# Antibody edits against an RNA-binding S4 domain

The site on this RNA-binding S4 domain-containing protein, from a Bacillota bacterium, poses a mixed chemical problem. Its helices and loops set nonpolar side chains among basic residues and backbone groups, so a binder must cover oily surface while satisfying polar neighbours. All structures and binding outcomes here are computed, not measured.

Target: MTERVTEVKITTDSIALDQFLKWARVVPSGGMAKQLIQAGQVLVNGRCETKRSRRLTVGDEVEVRGLGRFYLGK

Starting antibody Fv: VH: QVQLVQSGAEVKKPGASVKLSCKASGFIPKNLVISWVRQAPGQGLEWMGEILVSLGITNYAQKFQGRVTITADTSTSTAYMELSSLRSEDTAVYYCARLVGREDPSIPNIATSYFDSWGQGTLVTVSS VL: DIQMTQSPSSLSASVGDKVTITCHASQGIDNYLAWYQQKPGKAPKPLIYAASSLQSGVPSRFSGGGSGADYTLTISSLQPEDFATYYCQQSYDDPFTFGQGTKVEIK

HC and LC mark the binder's heavy and light chains, each numbered sequentially. Each round edits the parent, the best design so far.

## Round 1: HC R102G/D104P with LC Y32H

Against the target, this combination makes for a better predicted binder and becomes the parent. In CDR-H3, HC R102 only grazes target R25, whereas HC G102 hydrogen-bonds to it through the backbone. HC P104 packs against the same arginine, which the aspartate did not steadily reach, and HC P108 gains target W23. LC H32, like the tyrosine, just brushes target K22. Removing a positive charge near target R25 may help, though no edit is isolated.

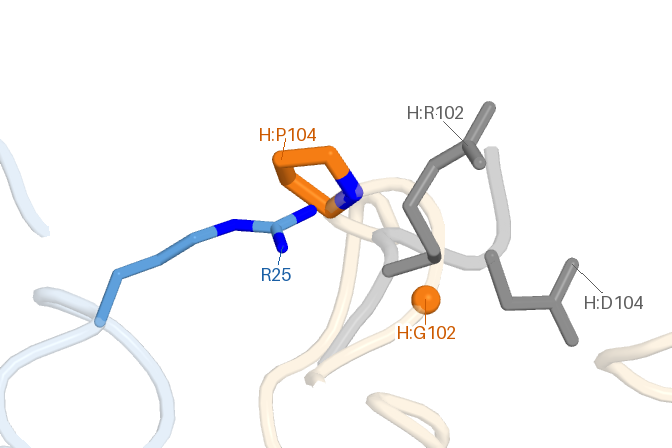
HC R102G/D104P beside target R25, with old side chains gray, new ones orange and target residues blue. In every panel, a dashed line is a polar contact in that particular model; the discussion ignores those that don't recur across predictions.

## Round 2: HC N31D/I51S/N59Q

Introducing HC N31D/I51S/N59Q greatly decreases predicted affinity. In CDR-H1, HC N31 hydrogen-bonds to the backbone of target R25; aspartate loses that bond, plausibly because it lacks an amide donor. HC A111 also loses its backbone bond to target K22. In CDR-H2, HC position 51 stays marginal, while HC Q59 adds target G31 to its contact with Q35.

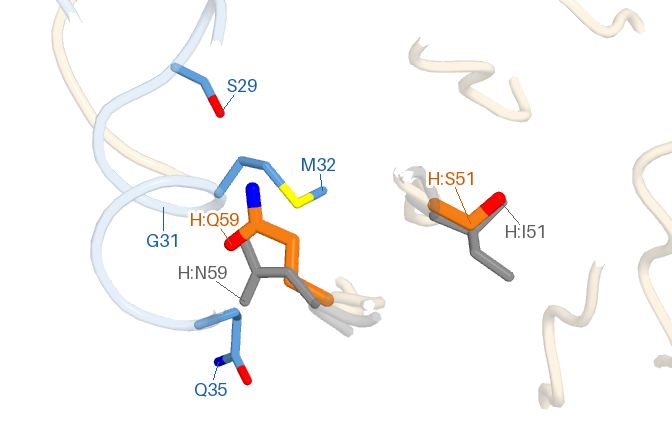
HC N59Q/I51S near target S29, G31, M32 and Q35.

## Round 3: HC V100I/G101F/I110R with LC F96L

The modelled affinity of this variant comes out ahead of the parent's, and all four edits carry forward. HC G101 offers a backbone bond to target R25; phenylalanine instead lies against target K22, R25, V27 and P28. Its ring probably suits both the nonpolar residues and the aliphatic stems of the basic ones. The other edited residues make little or no contact. Elsewhere, HC L52 reaches target V27, and LC D94 gains packing on target G31 and a salt bridge to K34.

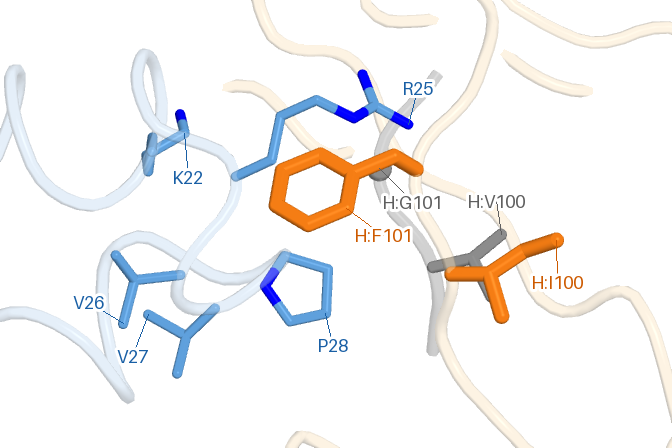
HC G101F/V100I with target K22 and R25 through P28.

## Round 4: HC L99M/F101W/P104D/P108L

For HC L99M/F101W/P104D/P108L, the computed result is a loss in binding relative to the parent. HC W101 adds hydrogen bonds to the backbone of target K22 and V27, and HC M99 keeps leucine's contacts. However, HC L108 gives up proline's packing on target T12 and I15, HC D104 makes no steady contact, and LC D94 loses its salt bridge. These losses may outweigh the new bonds.

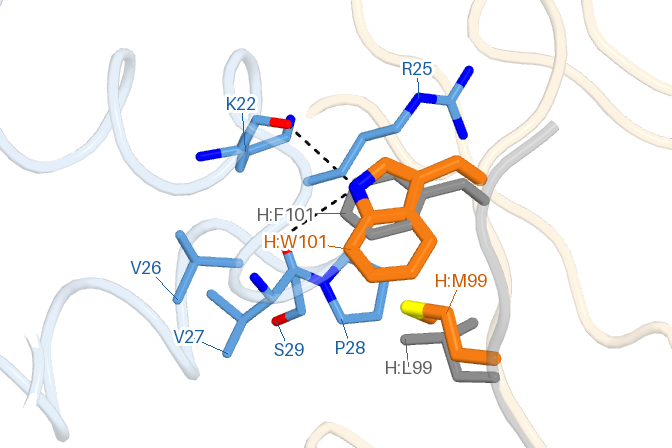
HC F101W/L99M with target K22 and R25 through S29.

## Round 5: HC N31Q/I51V/I57E/L99M

HC N31Q/I51V/I57E/L99M makes for a worse binder in the prediction. The longer HC Q31 trades hydrogen bonds to the backbone of target R25 and V26 for packing on P28. HC E57 bonds to target Q41 but abandons M32 and Q35, suggesting that carboxylate covers this helix less well than isoleucine. HC N59 also loses target Q35, while the other two edits preserve their contacts.

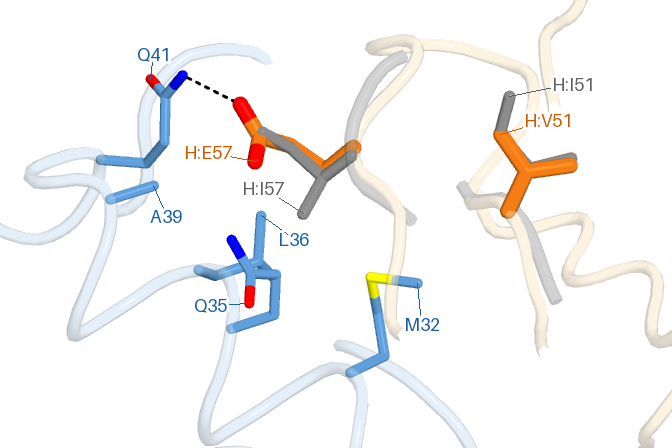
HC I57E/I51V near target M32, Q35, L36 and Q41.

## Round 6: HC S54D/L99V/I107Q

Introducing HC S54D/L99V/I107Q lowers expected affinity. The shorter HC V99 retains target P28 but no longer reaches S29, and the other two positions lose already faint contacts. Despite new packing elsewhere, hydrogen bonds from HC N31 to target V26 and HC N59 to target Q35 disappear, which may contribute.

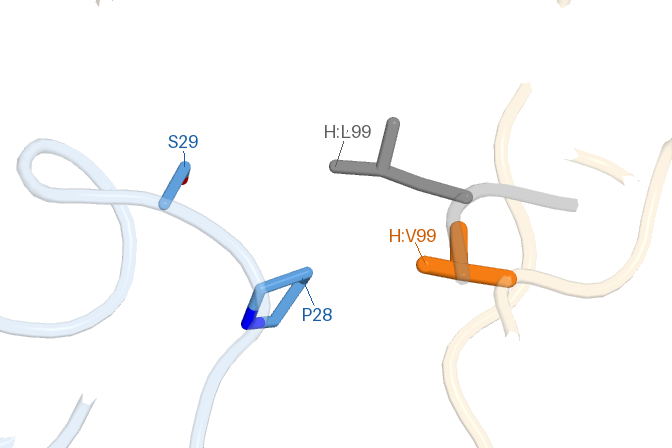
HC L99V beside target P28 and S29.

## Round 7: HC L52S/I57G/F101D/N109V

The predicted affinity of HC L52S/I57G/F101D/N109V falls far behind the parent's, and no reliable bound arrangement emerges. In the parent, HC L52, I57 and F101 together cover target V27, P28, M32 and L36, while HC N109 touches target Q19. Stripping three hydrophobic side chains at once probably removes much of the interface's core.

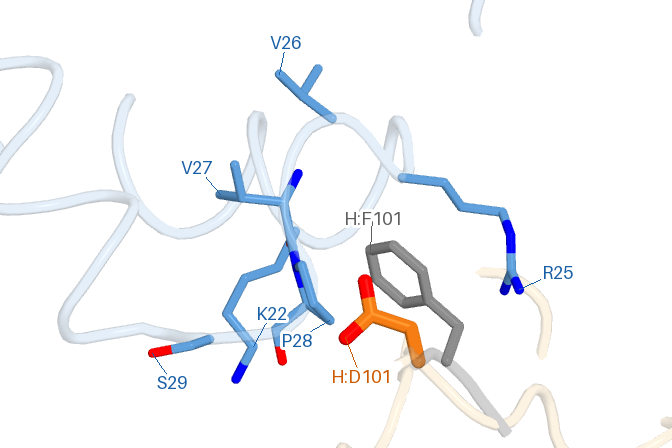
HC F101D laid onto the parent's pose, with target K22 and R25 through S29.

## Round 8: HC I57L/G102F/P105Y

For HC I57L/G102F/P105Y, the result is a large loss in modelled binding. HC L57 keeps target L36 but loses M32 and Q35, so side-chain shape may matter even between isomers. HC F102 finds no steady partner, and HC Y105 exchanges proline's contact with target W23 for R25. HC L52, N59 and A111 each lose a contact too.

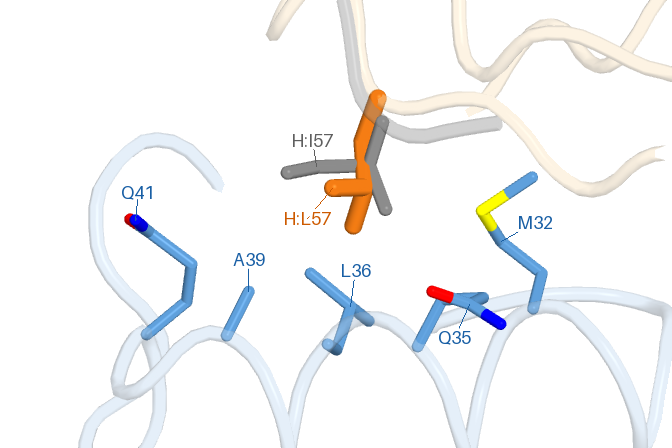
HC I57L near target M32, Q35 and L36.

## Round 9: HC K30A/V53L/P104A/I107G

HC K30A/V53L/P104A/I107G makes for a better predicted binder and becomes the parent. All four positions touch the target faintly or not at all, before and after, so their own contacts do not explain the gain. HC R110, however, now packs against target W23 and R25 and forms backbone-mediated hydrogen bonds with both. The edits may let CDR-H3 settle differently.

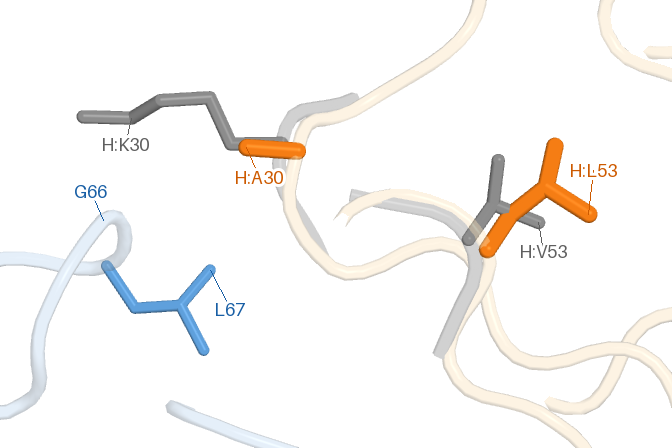
HC K30A/V53L near target G66 and L67.

## Round 10: HC T58N/F101Y/A104G

Introducing HC T58N/F101Y/A104G decreases computed affinity. HC Y101, like tryptophan earlier, bonds to the backbone of target K22 and V27, but it loses packing on K22. HC N58 remains peripheral, and HC G104 loses a faint contact. HC R110 forfeits its hydrogen bonds and its packing on target W23, a plausible cost.

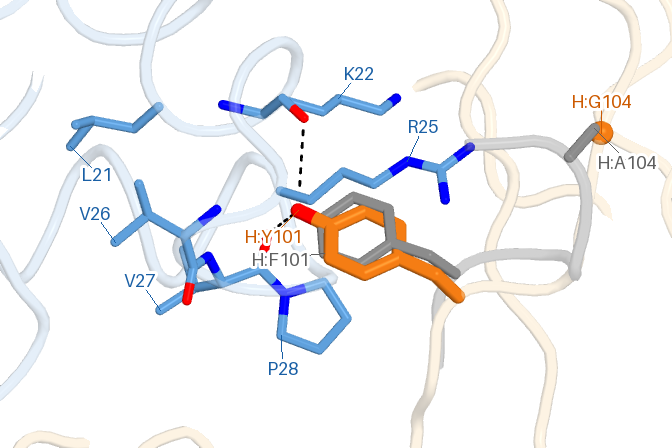
HC F101Y/A104G with target K22, R25, V27 and P28.

## Round 11: HC G102A/R110K/A111Y with LC H32Q

This variant's predicted affinity comes out behind the parent's. HC K110 keeps arginine's charge but none of its steady contacts, suggesting that charge alone is insufficient. HC A102 loses the backbone bond to target R25, and bulky HC Y111 loses alanine's packing on target K22 and W23. LC Q32 stays marginal. HC E103 gains a salt bridge to target R25, while LC D94 loses its own.

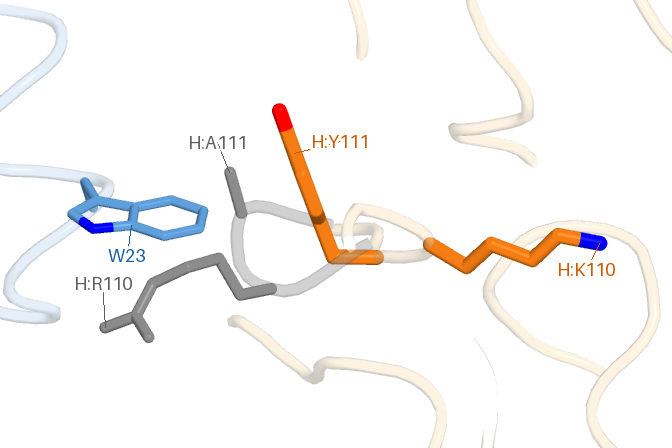
HC R110K/A111Y beside target W23, with the parent laid onto the new pose.

## Round 12: HC E50L/L55Y/L99N with LC D94L

Here the computed result is a large loss in binding, with no dependable placement on the target. The edits remove the carboxylates through which HC E50 bonds to target S29 and LC D94 pairs with target K34. They also put a polar HC N99 where leucine covers target P28, and enlarge the peripheral HC L55. Mismatched polarity is a likely cause.

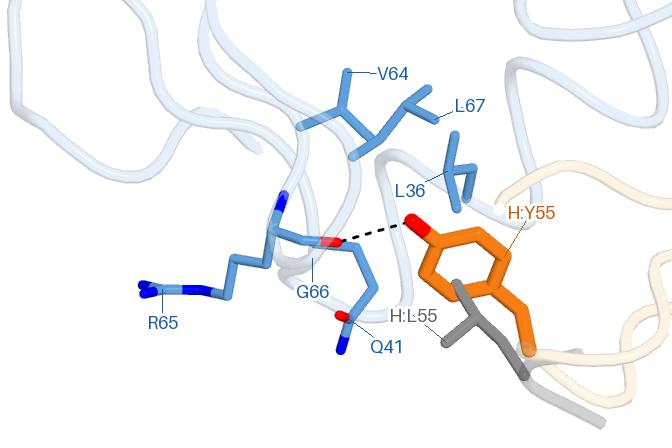
HC L55Y near target L36, Q41 and R65.

## Round 13: HC A30I/L52H/S113F with LC D94N

This combination makes for a far worse predicted binder, and the pose shifts. HC H52 bonds to the backbone of target V26 but loses leucine's packing on V27 and L36. HC F113 cannot supply serine's hydrogen bond to the backbone of target P28. Neutral LC N94 swaps the salt bridge for a bond to target S29. New packing of HC I30 on target L67 apparently does not compensate.

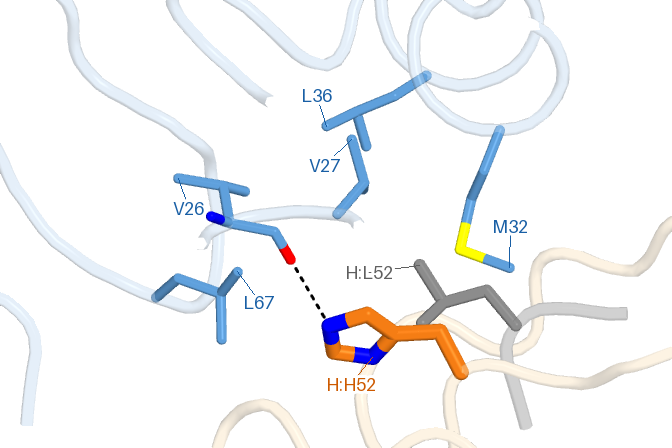
HC L52H with target V26, V27, M32 and L36.

## Round 14: HC A30S/I100Y/S113F with LC D94H

Introducing these edits sharply decreases modelled affinity, again moving the pose. HC S30 bonds to the backbone of target G66, and LC H94 to that of target P28, while HC Y100 has no steady contact. As in the previous round, the HC S113 hydrogen bond and LC D94 salt bridge both vanish, suggesting that one or both help position the binder.

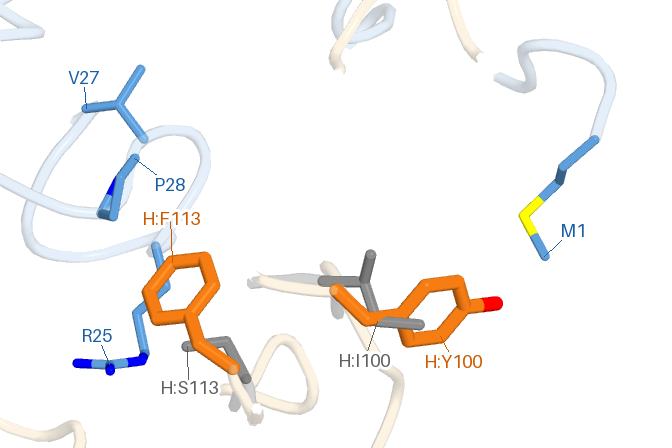
HC S113F/I100Y near target R25, V27 and P28, with the parent laid onto the new pose.

## Round 15: HC T58F/F101V/R110A with LC Y92F

The expected affinity of this variant trails the parent's. HC V101 retains target R25 and P28 but loses K22 and V27, and HC A110 merely skims target W23. The other edited positions make little or no contact. Shortening two CDR-H3 side chains probably leaves too much surface uncovered.

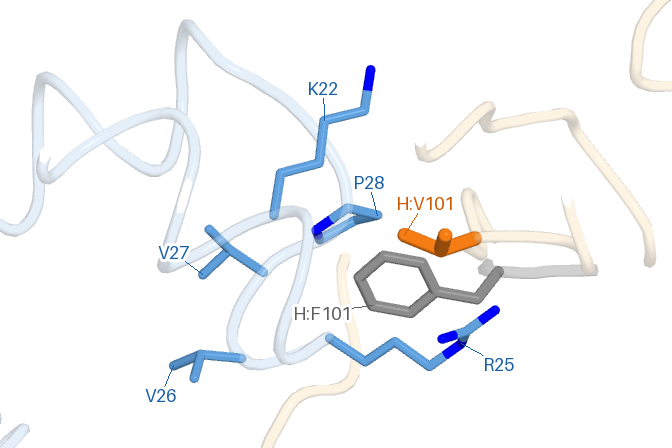
HC F101V with target K22 and R25 through P28.

## Round 16: HC I57M/I100Y/G102W/R110W

For HC I57M/I100Y/G102W/R110W, the result is a large predicted loss in binding, without a trustworthy pose. The edits replace HC I57 on the target helix, enlarge the marginal HC I100, and alter two residues that hydrogen-bond to target R25. Three added aromatics may crowd or reshape CDR-H3, but no contacts are available to confirm this.

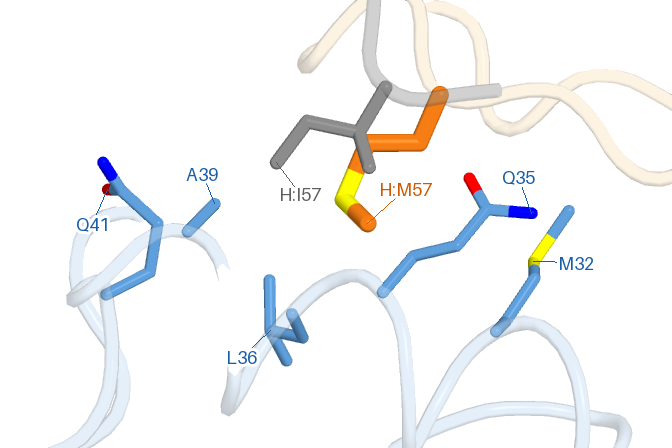
HC I57M near target M32, Q35, L36 and Q41.

## What this target wants

The best design combines the edits of rounds 1, 3 and 9. It has a confidently modelled interface and is predicted to bind far better than the starting antibody.

Final design: VH: QVQLVQSGAEVKKPGASVKLSCKASGFIPANLVISWVRQAPGQGLEWMGEILLSLGITNYAQKFQGRVTITADTSTSTAYMELSSLRSEDTAVYYCARLIFGEAPSGPNRATSYFDSWGQGTLVTVSS VL: DIQMTQSPSSLSASVGDKVTITCHASQGIDNHLAWYQQKPGKAPKPLIYAASSLQSGVPSRFSGGGSGADYTLTISSLQPEDFATYYCQQSYDDPLTFGQGTKVEIK

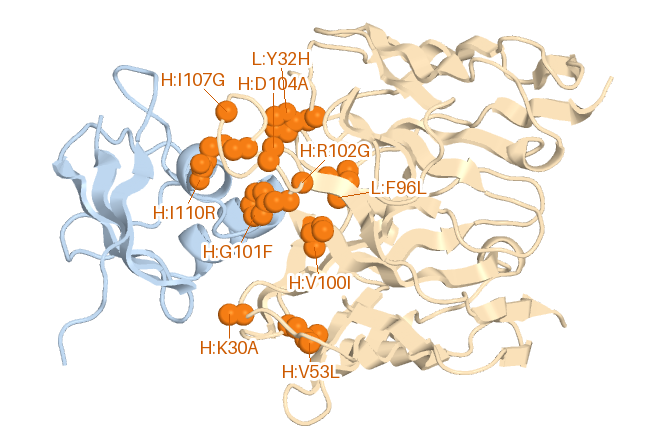
The final complex, with the target pale blue, the binder pale orange and side chains that differ from the start as orange spheres.

Because edits always come in groups, individual preferences are inferences. The predictions favor a hydrophobic core: HC F101 across target K22, R25, V27 and P28; HC V33 and L99 on target P28; and branched HC L52 and I57 over target M32. They also favor HC R110 against target W23 and R25, despite the nearby like charge, flanked by small HC G102 and A111.

Around this core, the favored polar contacts are HC N31 and S113 to the backbone of target V26 and P28 respectively, HC E50 to target S29, HC N59 to target Q35, and LC D94 to target K34.

The predictions disfavor shrinking the core side chains or making them polar, adding bulk at HC 102, 111 or 113, and removing the acids at HC 50 and LC 94. Extra hydrogen bonds, such as those from tyrosine or tryptophan at HC 101, bring no predicted gain in variants that lose established contacts elsewhere.